Designing a nanobody against arsenate reductase

The target is a glutaredoxin-coupled arsenate reductase from Pseudomonadota: MITYTLYHNPRCSKSRQTLSLLEQHGITPNIVLYLKTPPSPAILASCLTALGLSPRALLRTQEEAYTTLNLASEQCTDAQLLQAMSDNPALIERPIVMKQTADSCQAILGRPPENVLQLLSQ

The starting binder is a nanobody of 118 residues: QVQLVEYGGGSVQAGGYLRLSCVASGSISSIDSAGWYRQAPGKERELVASITYSGITNYADSVKGRFTISRDNAKNTVYLQMNSLKPEDTAVYYCAADIYVDDDTEYWGQGTQVTVSS

Predicted starting complex, target first:
Amino acid sequence: MITYTLYHNPRCSKSRQTLSLLEQHGITPNIVLYLKTPPSPAILASCLTALGLSPRALLRTQEEAYTTLNLASEQCTDAQLLQAMSDNPALIERPIVMKQTADSCQAILGRPPENVLQLLSQ
Amino acid sequence: QVQLVEYGGGSVQAGGYLRLSCVASGSISSIDSAGWYRQAPGKERELVASITYSGITNYADSVKGRFTISRDNAKNTVYLQMNSLKPEDTAVYYCAADIYVDDDTEYWGQGTQVTVSS
Repeated sequence: MITYTLYHNPRCSKSRQTLSLLEQHGITPNIVLYLKTPPSPAILASCLTALGLSPRALLRTQEEAYTTLNLASEQCTDAQLLQAMSDNPALIERPIVMKQTADSCQAILGRPPENVLQLLSQ
Repeated sequence: QVQLVEYGGGSVQAGGYLRLSCVASGSISSIDSAGWYRQAPGKERELVASITYSGITNYADSVKGRFTISRDNAKNTVYLQMNSLKPEDTAVYYCAADIYVDDDTEYWGQGTQVTVSS
């Protein structure tokens, strides 16, 4: 059984277009409104593993919290960055689409939304 | 009014290279995320490469290892380096981007022709 999860911001056009594209392909993803229900650091770590990205790659560095929390400092550990994103979910790049199968977990950023088609070809 | 203009298109023989640039002009803030698309005659427009503000890239399978997307935020410019060009890369190439303060608007360039002859 294949399960899709969308970390969704309804105010983000790329996130809305990603949802529309999944639905056009007959997929109804589990929707996580991550700004209301922030993913835990553990969930973020799982997303990053599936994305193949470091925590810094997922940070929206133009957000006020990035500067306010001094996240540019190279002394910030990965654990601190994950906690910062969990505490300040606007820092999280979006949308994230997770595809879970019996034997794998893959993810991609829907920016632009067409990137998610790479998950559907499997 | 934001305008995207593509430069660097042209004709080249198979195995050659071209570098496209997409320059944002007008009263704009920085390009946030951007992508290069292409459309061959009679085919649908397809995403070729994308880049986020932080530098996360993605590529269509058909161009992986041959094309490289990059950006220079100081110049508000996104690049596409196209190496080892093949006749099937022949298309009009379009730049598309959004800006940080206006996530609801996607801007498109007018396109630049790339022709690869065998």

Residues are numbered sequentially along each chain, not by an antibody scheme. The target's site includes helical stretches around Lys14, Ala57 and Asn115, and loops carrying Gln62, Arg111 and Pro112. All structures and binding effects here come from calculation, not experiment. Each mutant is built on and compared with the best design so far, called the parent. Mutations are always in the binder.

Q: What do Asn58Gln in CDR2 and Asp103Val in CDR3 do?

A: The mutant underperforms in silico. Gln58 reaches the target's Ile108 and Asn115 but gives up the hydrogen bond to Gln118. Val103 keeps a backbone hydrogen bond to the target's Ser13 but, being uncharged, loses the salt bridges to Arg94 and Arg111. Either loss could matter.

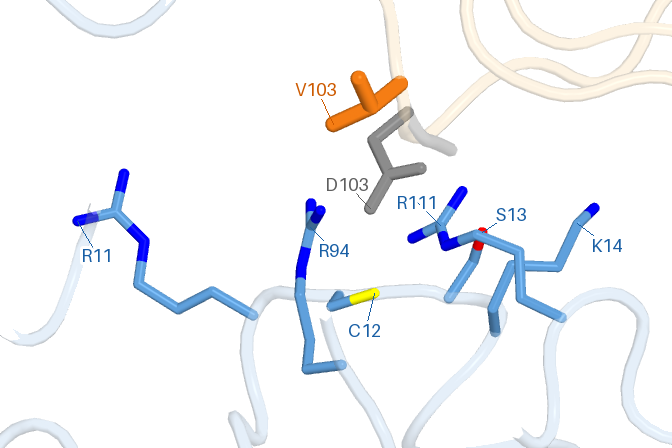
Asp103Val near the target's Ser13, Arg94 and Arg111, with the old side chain gray, the new one orange and target residues blue. In every panel, a dashed line is a polar contact in that particular model; only those that persist from model to model count as bonds in the text.

Q: How does Ser50Asp in CDR2 fare with Tyr100Asn in CDR3?

A: The pair is predicted to be deleterious. Ser50 lies against the target's Pro112 and hydrogen-bonds to Asn115, while Tyr100 engages Gln62 and Glu63. The mutant docks differently and loses these contacts, perhaps because a charge fits poorly beside proline and asparagine cannot replace a broad ring.

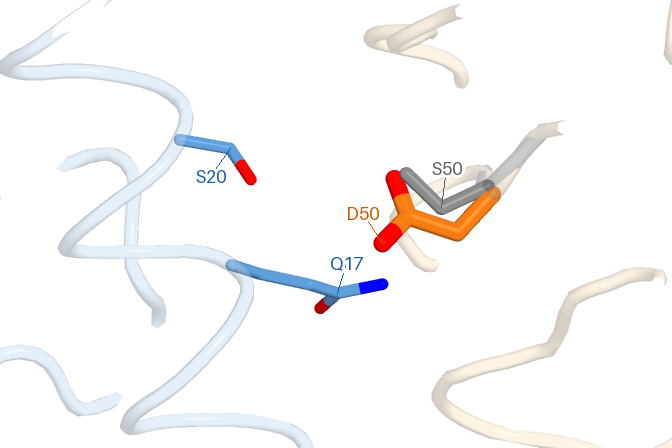
Ser50Asp with the target's Gln17 and Ser20, the old binder overlaid on the new pose.

Q: What about Asp98Gly and Glu106Pro, both in CDR3?

A: They are predicted to be severely damaging. The parent's acids form salt bridges with the target, Asp98 to Arg111 and Glu106 to Lys14, and the mutant cannot be placed reliably. Besides removing charge, glycine and proline may reshape the loop.

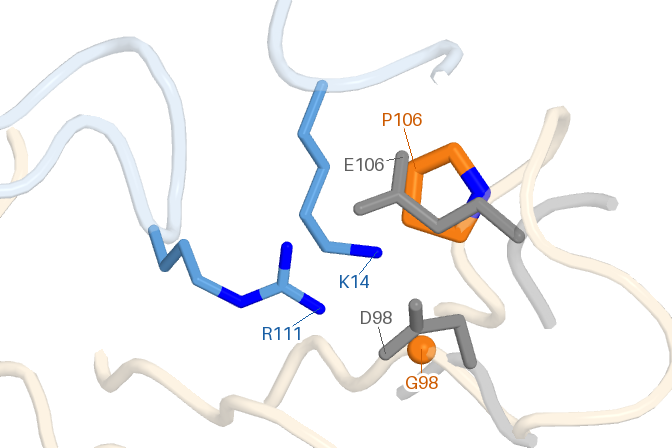
Asp98Gly and Glu106Pro with the target's Lys14 and Arg111.

Q: Can CDR2 take Tyr53Phe and Asn58Thr?

A: This mutant underperforms in silico. Phe53 still rests against the target's Gln62, but Thr58 touches Asn115 without bonding to Gln118, and the binder's Ile56 leaves Leu109. Both replacements of Asn58 lose the Gln118 bond, suggesting that asparagine has the reach it requires.

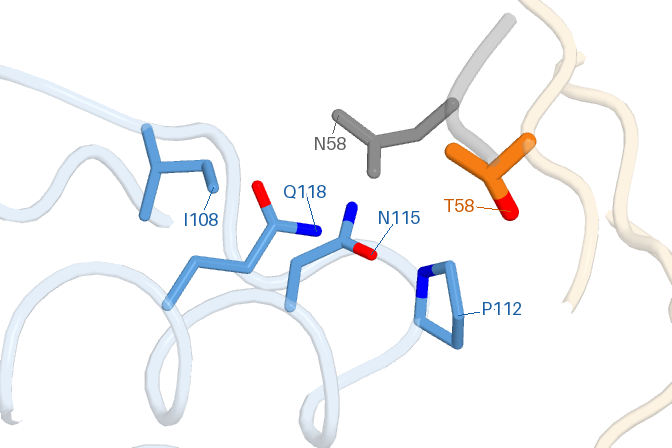
Asn58Thr among the target's Ile108, Pro112, Asn115 and Gln118.

Q: What follows from Ser50Leu and Tyr59Thr in CDR2?

A: The combination is predicted to be strongly deleterious. Leu50 meets the target's Arg111 and Pro112 but cannot bond to Asn115, and position 59 loses its backbone hydrogen bond to Gln118. The binder's Tyr37 also leaves Glu114, and its Asp32 trades Arg111 for other partners. Leucine's bulk may be shifting the interface.

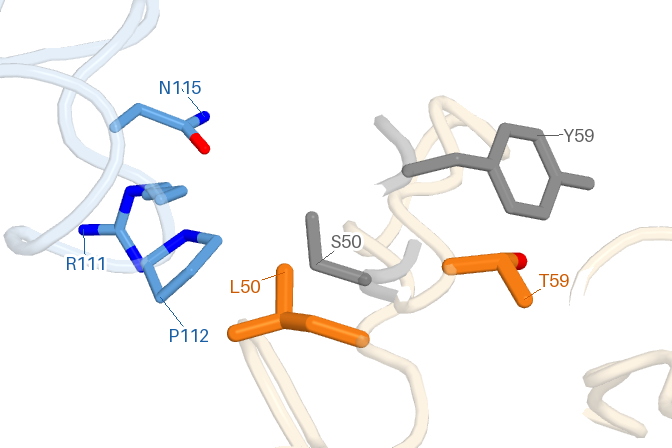
Ser50Leu and Tyr59Thr with the target's Arg111, Pro112 and Asn115.

Q: And Ser54Asn with Ile56Val, also in CDR2?

A: These are predicted to be advantageous, and the mutant becomes the parent. Ser54 hydrogen-bonds to the target's backbone at Ala57, whereas the longer Asn54 also reaches the backbone of Arg56 and Leu59. Val56 loses Leu109 but stays against Leu53 and Ala57. The amide's added bonds are a plausible cause, though neither mutation is tested alone.

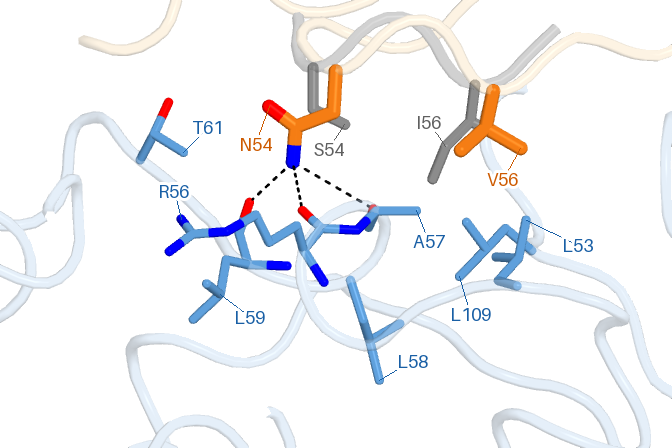
Ser54Asn and Ile56Val beside the target's Leu53, Arg56, Ala57, Leu59 and Leu109.

Q: What happens with Ser30Arg in CDR1 and Asp98Glu in CDR3?

A: The mutant underperforms badly in silico. Arg30 only grazes the target's Gln62, to which serine hydrogen-bonds. Glu98 keeps the salt bridges to Lys14 and Arg111, but the binder's Asp32 loses Arg111, Tyr53 loses Gln62 and Val56 loses Ala57. Longer side chains may displace their neighbors even when a charge is conserved.

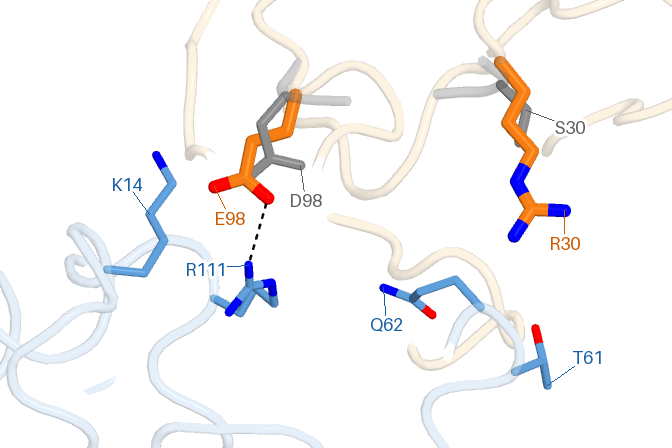
Asp98Glu and Ser30Arg with the target's Lys14, Thr61, Gln62 and Arg111.

Q: How do Asn54Leu and Val56Ile compare with the parent?

A: They are predicted to be highly damaging, and no dependable binding arrangement emerges. Ile56 is accommodated in the starting design, so suspicion falls on Leu54. It resembles asparagine in size, but its side chain cannot hydrogen-bond to the target's backbone.

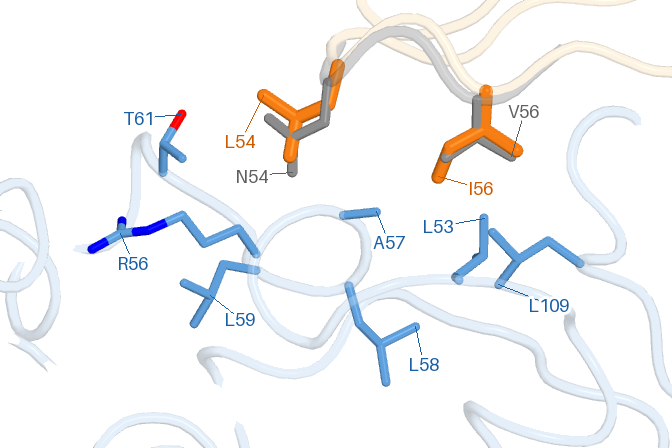
Asn54Leu and Val56Ile near the target's Leu53, Arg56, Ala57 and Leu59.

Q: What is the effect of Asn54Phe with Tyr59Trp?

A: The predicted effect is severely deleterious. The modelled complex is too uncertain to show whether Trp59 keeps the backbone bond to the target's Gln118. Phe54, like leucine, offers no polar group to the target's backbone, though the bulky tryptophan may share the blame.

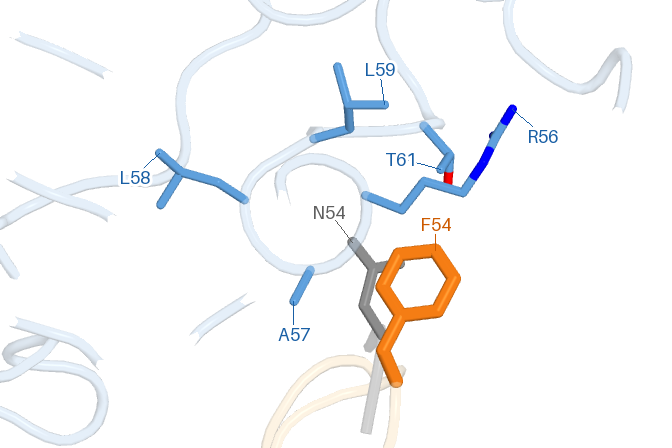
Asn54Phe beside the target's Arg56, Ala57 and Leu59.

Q: What do Val101Asn and Thr105Ile do in CDR3?

A: They are predicted to be neutral, and the parent stays. Neither position holds a lasting contact with the target before or after, which probably explains why swapping polar and nonpolar character matters little.

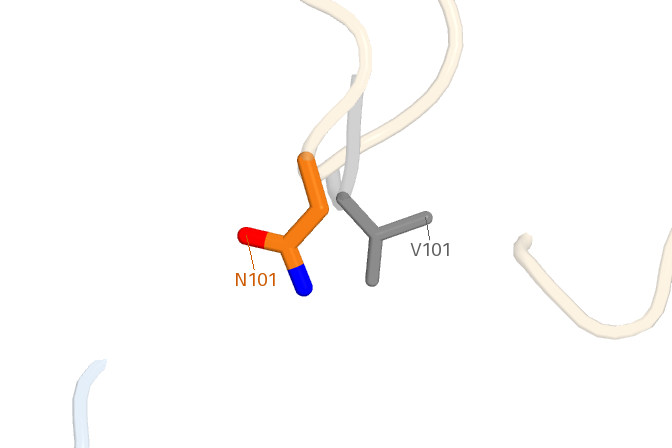
Val101Asn, with no target residue near enough to draw.

Q: How does Asp32Leu in CDR1 fare with Tyr53Gln?

A: The mutant underperforms in silico. Leu32 removes a like-charge encounter with the target's Glu93, but also the salt bridge to Arg111. Gln53 exchanges ring packing against Gln62 for hydrogen bonds to Thr61 and Gln62. Those bonds, and a new bridge from the binder's Asp104 to Arg111, apparently do not compensate.

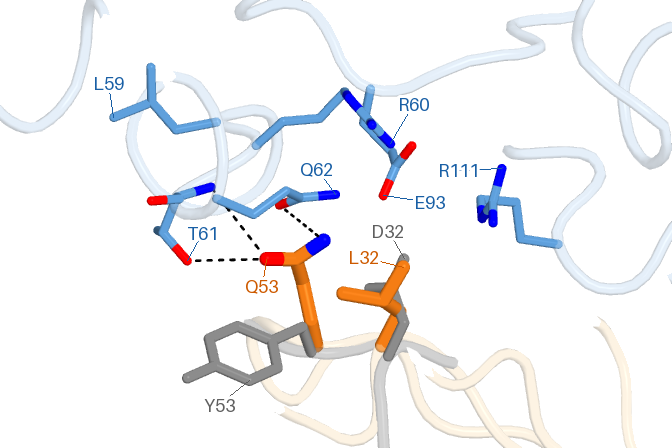
Tyr53Gln and Asp32Leu with the target's Thr61, Gln62, Glu93 and Arg111.

Q: What about Ser33Val in CDR1 with Ser50Gly?

A: This mutant outperforms in silico and becomes the parent. Ser33 only brushes the target's Arg111, while Val33 nestles against Lys14, Arg111 and Pro112. Lysine and arginine have long carbon stems that can suit a nonpolar neighbor. That packing may outweigh the costs: Gly50 gives up the Asn115 bond and most contact with Pro112, and the binder's Asp98 loses Arg111.

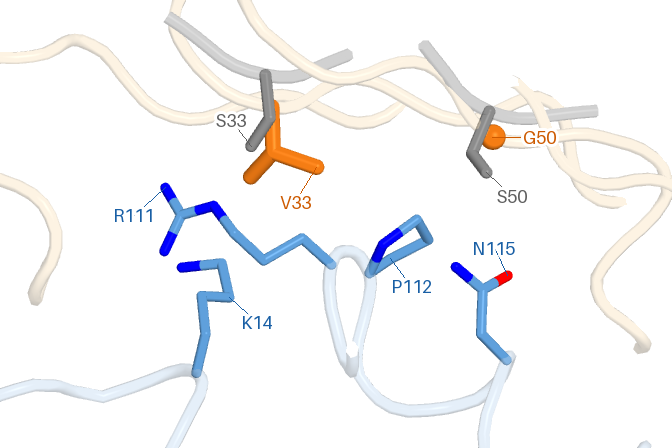
Ser33Val and Ser50Gly with the target's Lys14, Arg111, Pro112 and Asn115.

Q: What comes of Ser30Ala and Val56Leu?

A: They are predicted to be damaging. Ala30 loses what is now only a faint contact with the target's Gln62. Leu56 keeps Leu53 but leaves Ala57, and the binder's Asn54 loses its bonds to Arg56 and Ala57. Leucine branches farther from the backbone than valine or isoleucine, which may unsettle this loop.

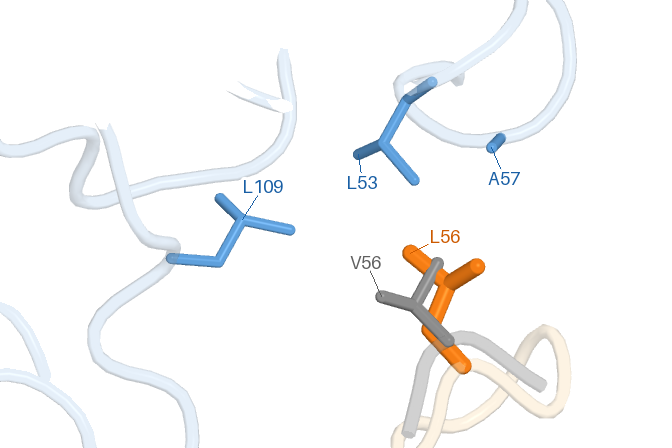
Val56Leu near the target's Leu53, Ala57 and Leu109.

Q: And Ala34Val in CDR1 with Tyr53Asn?

A: The pair underperforms in silico. Position 34 skims the target's Pro112 either way, but Asn53 scarcely reaches Gln62, where tyrosine lies snugly. That lost packing is the most visible explanation.

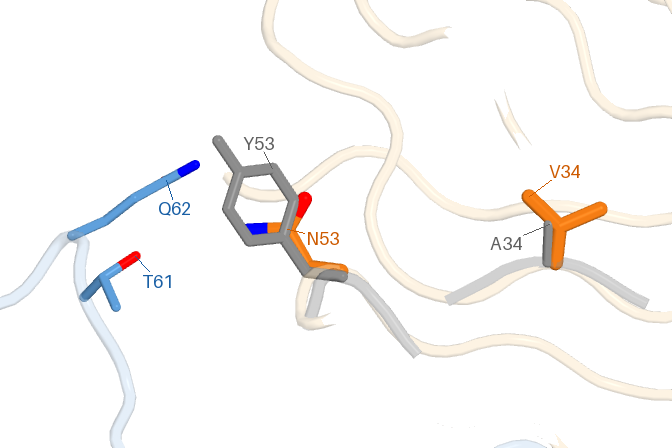
Tyr53Asn and Ala34Val with the target's Thr61 and Gln62.

Q: How does CDR2 respond to Thr52Trp and Tyr53Leu?

A: The mutant is predicted to be strongly deleterious. Where threonine makes only light contact, Trp52 presses against the target's Glu93, Leu109 and Arg111 and bonds to the Arg111 backbone. Leu53 retains Gln62. However, the binder's Asn54 loses Arg56 and Leu59, and Val56 loses Leu53, so the large ring may pry the loop away.

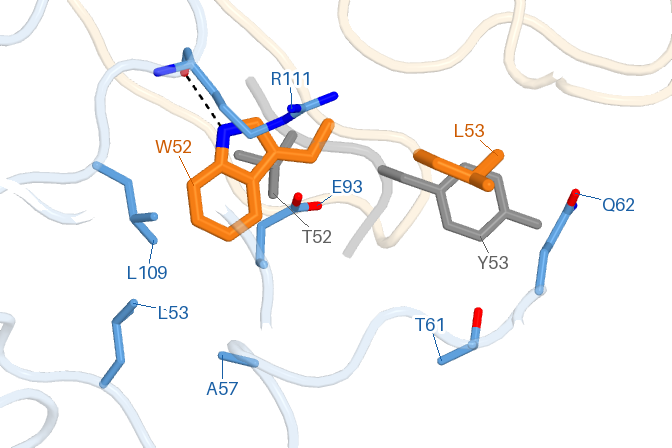
Thr52Trp and Tyr53Leu among the target's Leu53, Gln62, Glu93, Leu109 and Arg111.

Q: What do Tyr100Trp and Asp103Asn do in CDR3?

A: They are predicted to be tolerated, ranking about level with the parent, which stays. Trp100 still covers the target's Arg60 and Gln62, without the bond to Glu63. Asn103 keeps its backbone bond to Ser13 but loses the Arg94 salt bridge. Neither lost interaction appears essential in this parent.

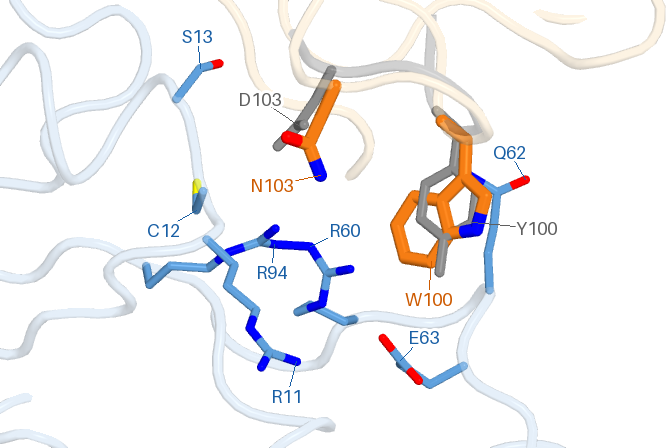
Asp103Asn and Tyr100Trp with the target's Ser13, Arg60, Gln62, Glu63 and Arg94.

Q: What is the result of Tyr59Met with Asp102Leu in CDR3?

A: The mutant is predicted to be beneficial and is carried forward. Met59 keeps the backbone bond to the target's Gln118, and position 102 has no persistent contact before or after. The binder's Asp32 escapes the like charge of Glu93, but Tyr100 and Asp103 lose their bonds to Glu63 and Ser13. These contacts do not clearly explain the gain.

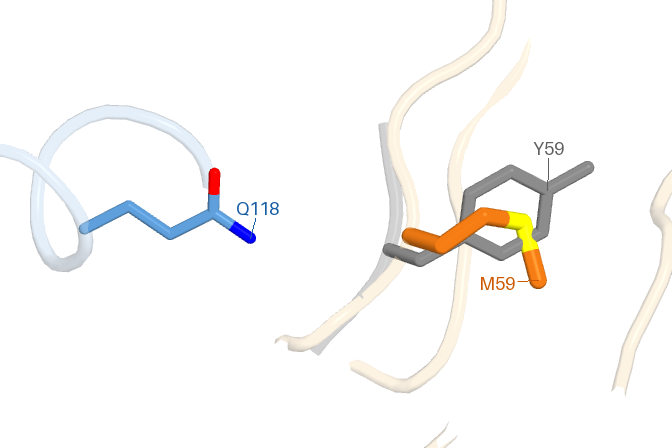
Tyr59Met beside the target's Gln118.

This mutant is the best design overall, combining Ser33Val, Ser50Gly, Ser54Asn, Ile56Val, Tyr59Met and Asp102Leu. It far outperforms the start in silico, and its interface is modelled with confidence.

Its sequence is: QVQLVEYGGGSVQAGGYLRLSCVASGSISSIDVAGWYRQAPGKERELVAGITYNGVTNMADSVKGRFTISRDNAKNTVYLQMNSLKPEDTAVYYCAADIYVLDDTEYWGQGTQVTVSS

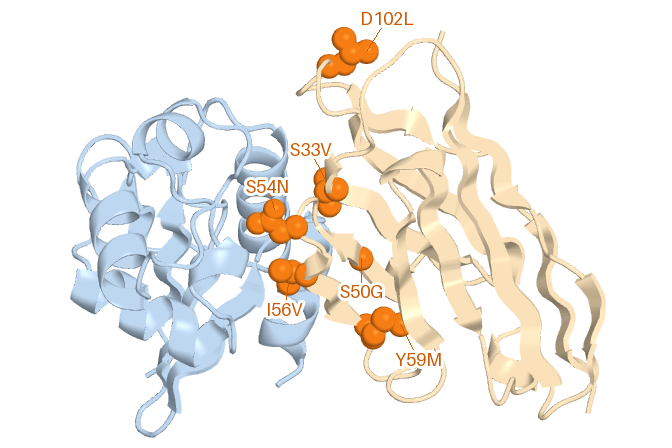
The whole final complex, target pale blue and binder pale orange, with side chains that differ from the start as orange spheres.

What the predictions favor is a binder that meets the target's basic residues with acids: Asp32 for Arg111, Asp98 and Glu106 for Lys14, and Asp104 for Arg16. They favor compact nonpolar side chains at binder position 33, against Lys14, Arg111 and Pro112, and at 56, against Leu53 and Ala57. Asparagine suits position 54, bonding to the target's backbone at Arg56 and Leu59, and position 58, bonding to Asn115 and Gln118, with the backbone of 59 also holding Gln118. Tyrosine at 53 and an aromatic ring at 100 cover Gln62, while the framework's Tyr37 and Leu47 meet the target around Glu114.

Since the mutations come in pairs, individual preferences remain inferences. With that caution, the predictions argue against bulk or charge at binder position 50, a large ring at 52, nonpolar side chains at 54, leucine at 56, and replacing Asp32 or Asp98. New contacts appear to be worth little when they dislodge the ones around them.